The target is a cell wall-binding protein from Enterocloster.

Here is the target sequence: MKKIRVAGWMTGMGAAAAVLALSAQTAWAGSWIEEPMGWFYEKDDGETVRGWNQINGIWYYMDTETGVWQKEPAINRANAPYLMENMMAEAGLYQDEEKEMEYRVQYETKDTIEVLAGWEEKPGVFHSVNTFEINKKTKTAISSVTKEEYGVY

And here is our starting minibinder: MPEEPLSAEEARERLQEVLRAFEQGEISSEEALRRMREVLRRYAAGGDEEVGDVLEQFEDSFAENEAYRDREFLRRALELFARLLESR

The two are predicted to dock like this:
């Protein structure tokens, strides 16, 4: 069996990610496995994960039939909240430890997805602090507050 | 006899007027929302399924979140629909 180190794309994530991966080996019950068809995440019980999974603070999408990690999941209503969380974490944009930022899709057109960022103040009352427009063609999101543009991958 | 659907040009003109009146403070958020819905529903009745679908999503989200009752976010929704209509 070829155990492909995560180092290749962990290097793409930077030195801090590599350090967290070493620490997380004792905190996370699984490991990354590279095969000819791609990357999988295998839990200690031998099962590979499917769908959206958060591993060491980052969301990964695994094909539901094969378990193969999809580096660029489809940009649609279902996936947008996960893409937004990854984007915000990578950009270092929000770190309010007292409030858990939530991303809610408002609507999806053929070319765009509108996402509110904020938190629920109380049942049925959402406090929005930002709005992002995701462009499916450019694979970017633009903040309505700052007008800054970010890649969703 | 049902009311005639708006053309894309008529819808754009009316929606731009709603946006202008709202930005100038001439109408309330509630009135702006009502007018926007009327324009978009009459336009979509002419067969624009994409605009109709986006309006339905907006209405569902609005009922759940109340975010668009905030003046700034309603203004952004008006601008977004205005852009959507311009591509027609």

Every structure and binding effect that follows is predicted by computation, and none has been measured in a laboratory.

We begin with A67L, in the loop between the binder's third and fourth helices. This mutant scores about level with the starting design. Alanine only grazes the target's L116, while leucine reaches far enough to rest against both L116 and F126. That extra hydrophobic contact brings no clear predicted gain, so the starting design remains our incumbent, the best so far.

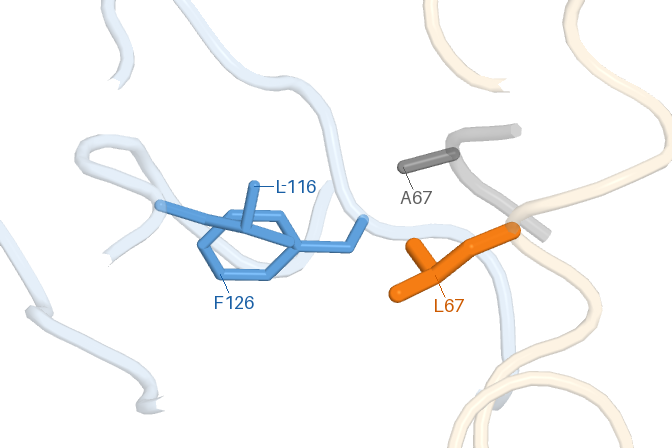
A67L beside target residues L116 and F126, with the old side chain in gray, the new one in orange and the target's residues in blue. In every panel, a dashed line is a polar contact in that particular model; a bond that most other predictions lack is treated as absent in the text.

Next is E50Q, in the third helix, and the calculation disfavors it. The binder's glutamate forms a hydrogen bond to the backbone of the target's K110. Glutamine has nearly the same shape without the charge, so perhaps a negative charge is useful beside that lysine. The mutant cannot be placed reliably on the target, however, so we have no new contacts to check.

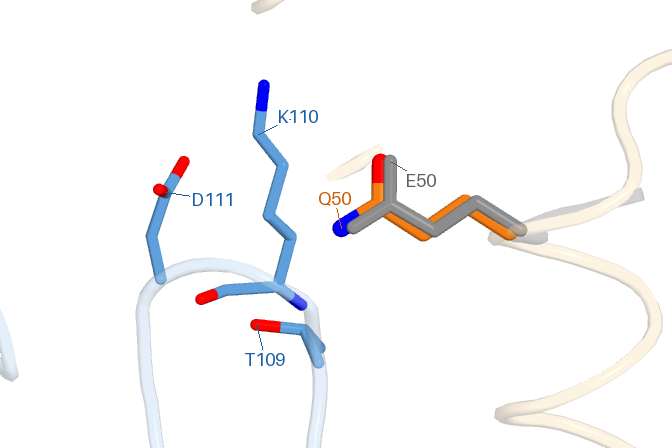
E50Q, shown with T109, K110 and D111 of the target.

Moving to the fourth helix, F73I scores far above the incumbent. Phenylalanine makes only glancing contact with the target's L116, whereas isoleucine settles against it, and the binder's F58 now meets the target's Q106. A plausible reading is that the compact, branched side chain fits where the ring does not, letting the helices sit better on the target's strands. We carry F73I forward.

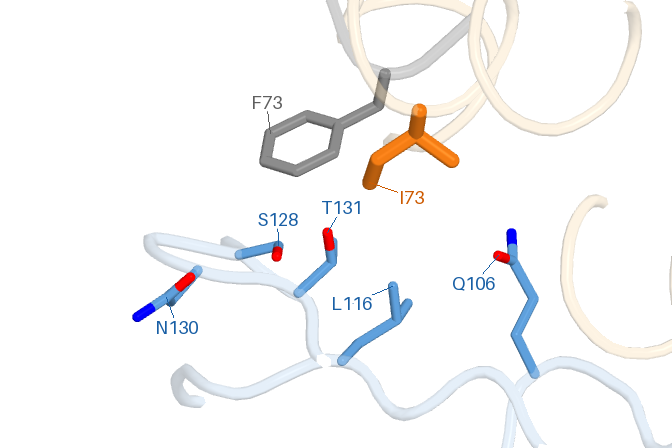
F73I among target residues Q106, L116, S128, N130 and T131.

Now take V54A, in the third helix. By the model, this mutant is much less likely to bind. Valine lies against the target's Y107 and T109, and with alanine no dependable binding arrangement emerges. Removing two methyl groups may take away support that this particular incumbent relies on.

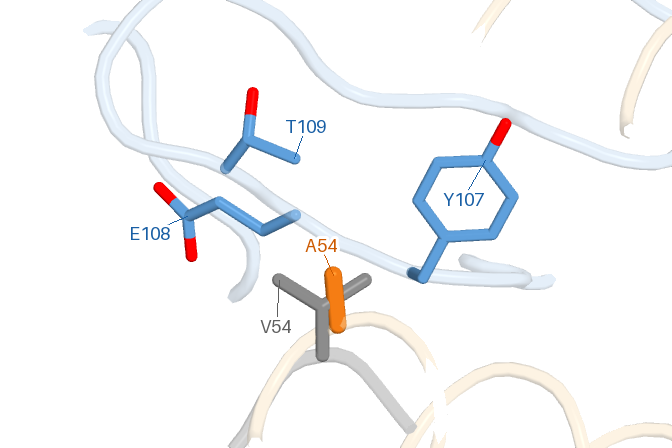
V54A next to the target's Y107, E108 and T109.

S61Q/L84Q changes the third and fourth helices together, and it is predicted to be very damaging. In the incumbent, S61 sits against the target's Q106, and L84 against its T109. The mutant's position on the target is uncertain. Glutamine could be too bulky in place of serine or too polar in place of leucine, and we cannot separate those possibilities.

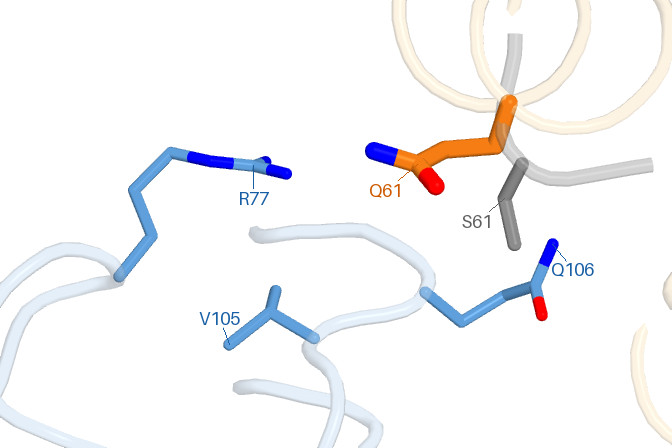
The S61Q edit, with target residues R77, V105 and Q106.

We return to the loop edit A67L, now with F73I in place, and it outperforms the incumbent in silico. Alanine has no lasting contact here, while leucine leans on the target's L116. Nearby, the binder's N65 gains a backbone-to-backbone hydrogen bond with the target's F126, suggesting that leucine helps seat the end of the third helix. Remember that the same edit made no clear difference earlier: its value appears to depend on its neighbors. The incumbent becomes A67L/F73I.

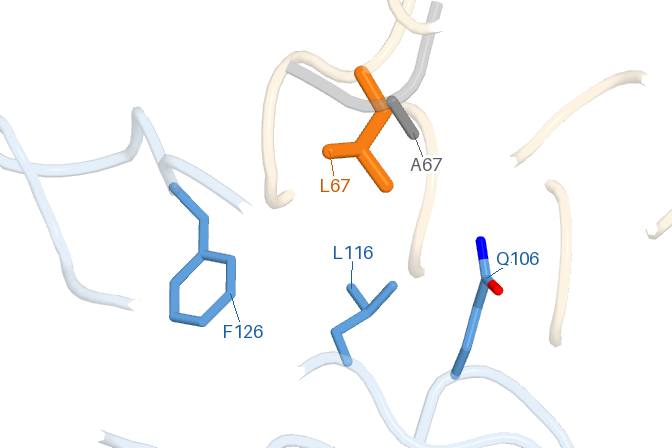
A67L alongside Q106, L116 and F126 of the target.

With R76H, in the fourth helix, the design scores far below the incumbent. Arginine makes a salt bridge to the target's E114 and lies along T131 and S144, although it also comes near the like charge of K147. Histidine hydrogen-bonds to E114 and still meets S144, but it is shorter and mostly neutral. Apparently that hydrogen bond is a poor substitute for arginine's charge and reach.

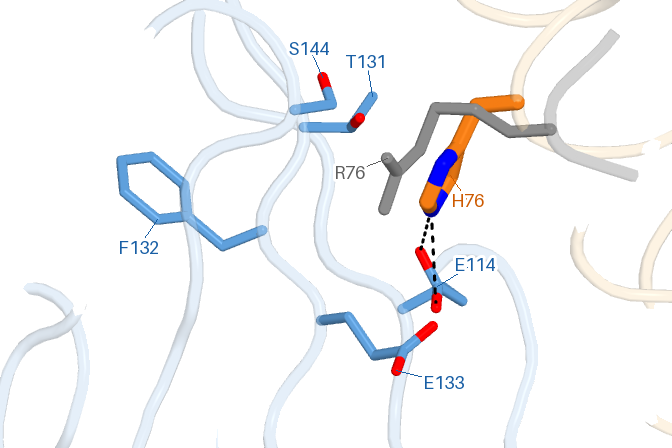
R76H and the target's E114, T131, F132, E133 and S144.

Both edits of E50Y/E64T lie in the third helix, and the pair underperforms in silico. Tyrosine keeps the hydrogen bond to the target's K110 backbone and adds packing there. Threonine, like the glutamate it replaces, only skims the target around G124. Elsewhere, the binder's V54, N65 and R76 lose, respectively, packing with the target's Y107, the backbone bond to F126 and packing with T131. A local gain may therefore come at the expense of the wider fit, though either edit could be responsible.

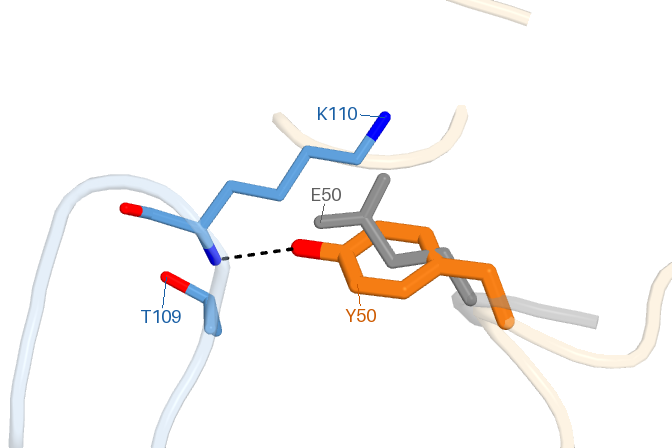
The E50Y edit beside target residues T109 and K110.

F62V/I73L pairs an edit in the third helix with one in the fourth, and it is disfavored by the calculation. Position 62 makes no sustained contact with either side chain. Leucine at 73 keeps the contact with the target's L116 and adds Q106, while the binder's R76 trades packing against the target's T131 for a hydrogen bond. These contacts do not explain the decline.

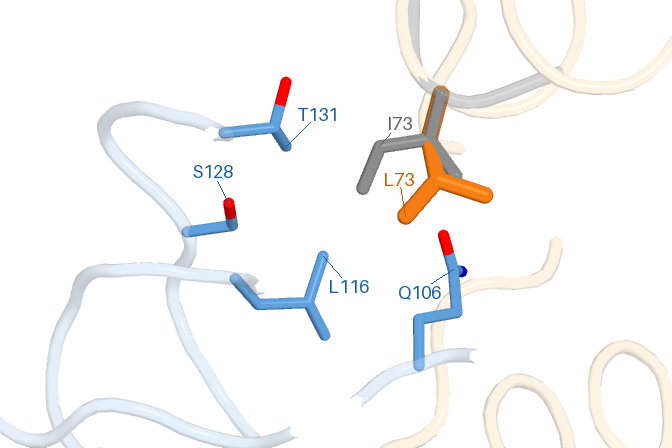
The I73L edit, with the target's Q106, L116, S128 and T131.

Consider N65S/E72Y, again spanning the third and fourth helices. The model makes this mutant less likely to bind. Asparagine hydrogen-bonds to the target's R104 and engages F126 through both packing and backbone pairing, while the shorter serine merely brushes that patch. Tyrosine at 72 gains a hydrogen bond to the target's S144, which glutamate hardly reaches. The losses at 65 probably outweigh that gain, but neither edit is tested alone.

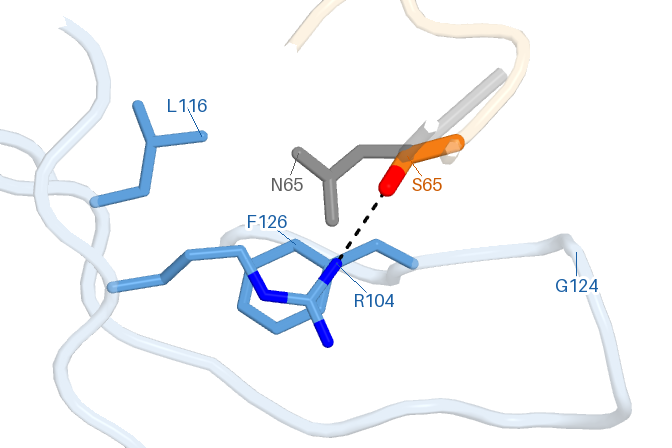
The N65S edit near R104, L116, G124 and F126 of the target.

E50G/A77S, in the same two helices, is strongly disfavored by the calculation. Glycine gives up the hydrogen bond to the target's K110 backbone, and position 77 has only marginal contact before and after. New packing appears, between the binder's I73 and the target's S128 and between the binder's L80 and the target's E114, without rescuing the mutant. Glycine removes a charge and tends to loosen helices, which could account for the result, though serine may contribute too.

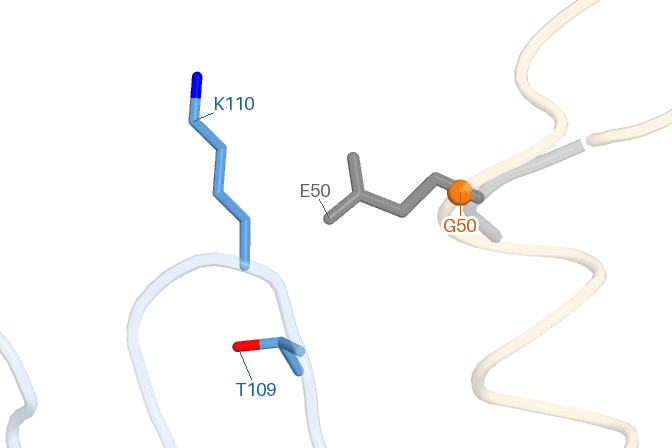
The E50G edit, shown with the target's T109 and K110.

R83K exchanges one positive residue for another in the fourth helix, and it scores far below the incumbent. Arginine forms a salt bridge with the target's E133, whereas lysine holds no consistent contact at all. So charge alone seems insufficient here. The pairing probably needs arginine's longer reach and its broad, hydrogen-bonding guanidinium group.

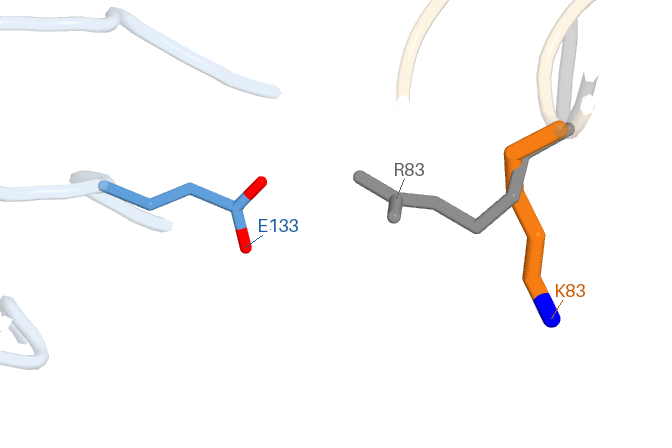
R83K and target residue E133.

Staying in that helix, R76A is predicted to be highly damaging. The salt bridge to the target's E114 disappears, along with the packing against T131 and S144, leaving alanine in faint contact with Y107 and T131. Any relief from removing a positive charge near the target's K147 appears too small to offset those losses.

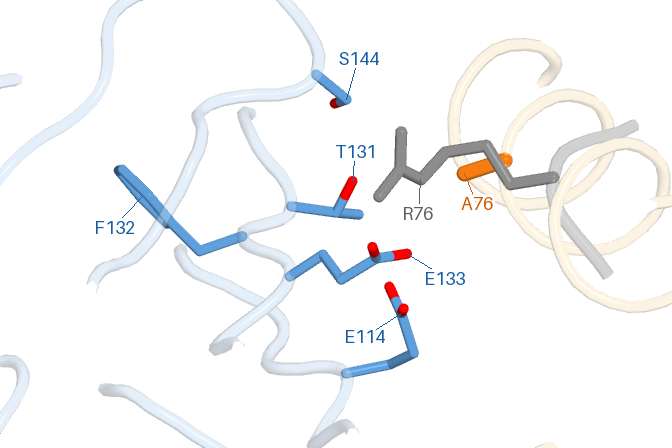
R76A among E114, T131, F132, E133 and S144 of the target.

One helical turn along, L80H underperforms by a wide margin in silico. Leucine rests against the target's Y107, and histidine preserves that contact while adding hydrogen bonds to Y107 and E133. The contacts alone would not lead you to expect this outcome. One possibility is that the new bonds fail to repay the cost of taking a polar ring out of water.

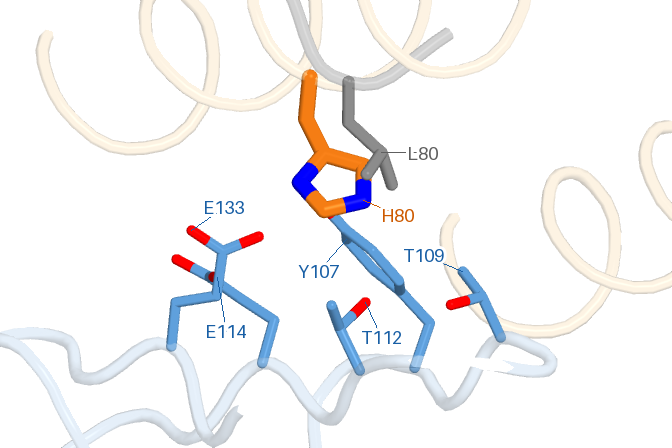
L80H with target residues Y107, T109, T112, E114 and E133.

V54A/E66N combines an edit in the third helix with one in the following loop, and it scores above the incumbent. Alanine only grazes the target's Y107 and T109, where valine fits snugly, and asparagine keeps glutamate's contact with the target's V125. Meanwhile, the binder's E50 settles against the target's T109 and K110, its R76 switches from packing to hydrogen bonding with the target's T131, and its L80 leaves the target's Y107. The binder's R75 also no longer sits close to the target's positive K147.

Recall that V54A alone was strongly disfavored in an earlier incumbent. With L67 and N66 present, the smaller side chain may allow a useful shift in the fit, but we cannot credit either edit individually. Both are carried forward.

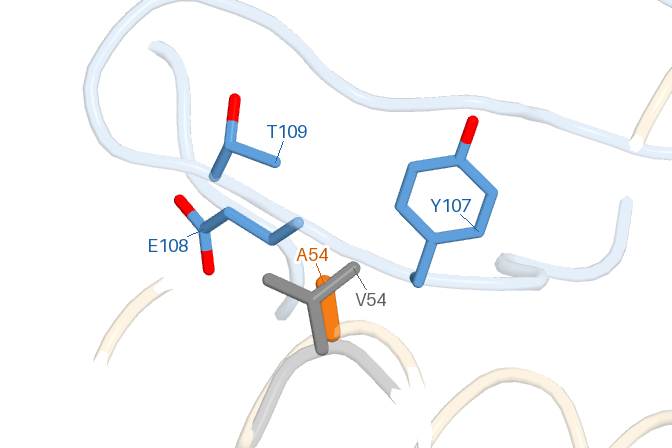
The V54A edit beside Y107, E108 and T109 of the target.

On this new incumbent, L74V/L80H alters two positions in the fourth helix and is predicted to be damaging. Neither residue at 74 keeps steady contact with the target. Leucine at 80 now lies against the target's E114, and histidine adds a hydrogen bond to it. The binder's R76, however, loses its salt bridge to E114 while gaining a hydrogen bond to the target's S144. Histidine may be competing for the glutamate, or again paying for its polarity, and an effect of L74V cannot be excluded.

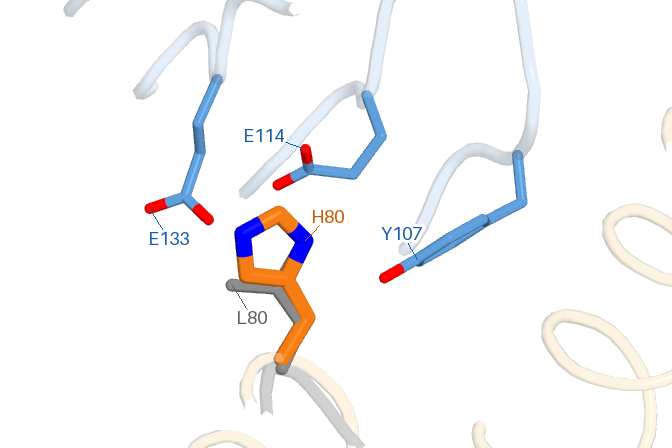
The L80H edit near the target's Y107, E114 and E133.

R76M, also in the fourth helix, leaves the design far less likely to bind, by the model. The incumbent's arginine pairs with the target's E114, hydrogen-bonds to T131 and rests against S144. With methionine, there is no trustworthy placement to inspect. Methionine offers length without charge, so taken with histidine and alanine, it points to the salt bridge as the likely requirement.

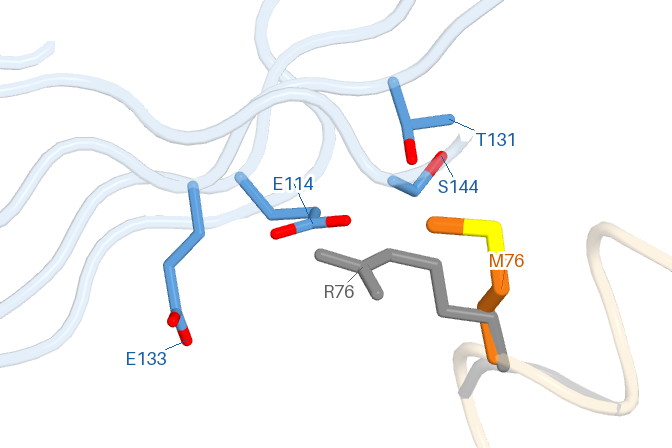
R76M laid onto the incumbent's pose, with target residues E114, T131, E133 and S144.

The best design overall is therefore V54A/E66N/A67L/F73I, which scores far above the starting design and has a confidently predicted interface.

Here is its sequence: MPEEPLSAEEARERLQEVLRAFEQGEISSEEALRRMREVLRRYAAGGDEEVGDALEQFEDSFAENNLYRDREILRRALELFARLLESR

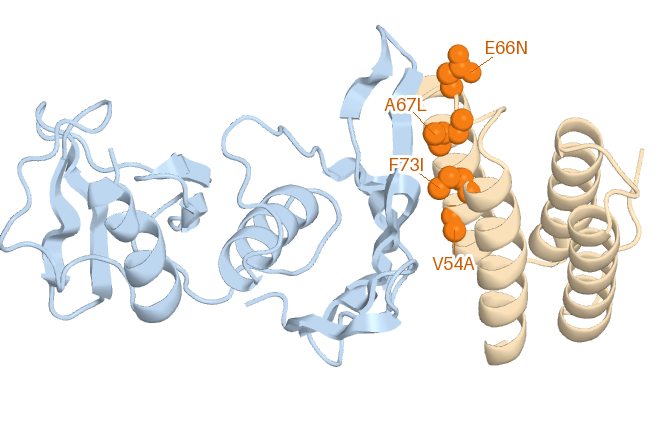
The whole final complex, with the target in pale blue, the binder in pale orange and the side chains that differ from the start as orange spheres.

So what does this target want from a binder? The predictions favor two helices laid against its strands, with arginines at binder positions 76 and 83 pairing with the target's E114 and E133. They favor aliphatic side chains near the target's L116: isoleucine at 73 and, once that is present, leucine at 67, although L67 is not among the final design's main contacts. Leucine is also preferred to histidine at 80, next to the binder's F81, which meets the target's Y107.

Along the third helix, the favored design keeps glutamate at 50 for the target's K110, and asparagine at 65 for its R104 and F126. Between them, the binder's Q57 hydrogen-bonds to the target's R77 and the backbone of E108, while the binder's aromatic F58 and small S61 cover the target's Q106, though none of these three is edited alone. Alanine at 54 is favored only in a design that also has L67 and N66.

The predictions argue against replacing either arginine, even with lysine at 83, against removing the charge at 50, and against accepting a polar residue at 80 just because it adds hydrogen bonds. They also favor judging each edit in its current surroundings, because the same side chain can fare differently once its neighbors change.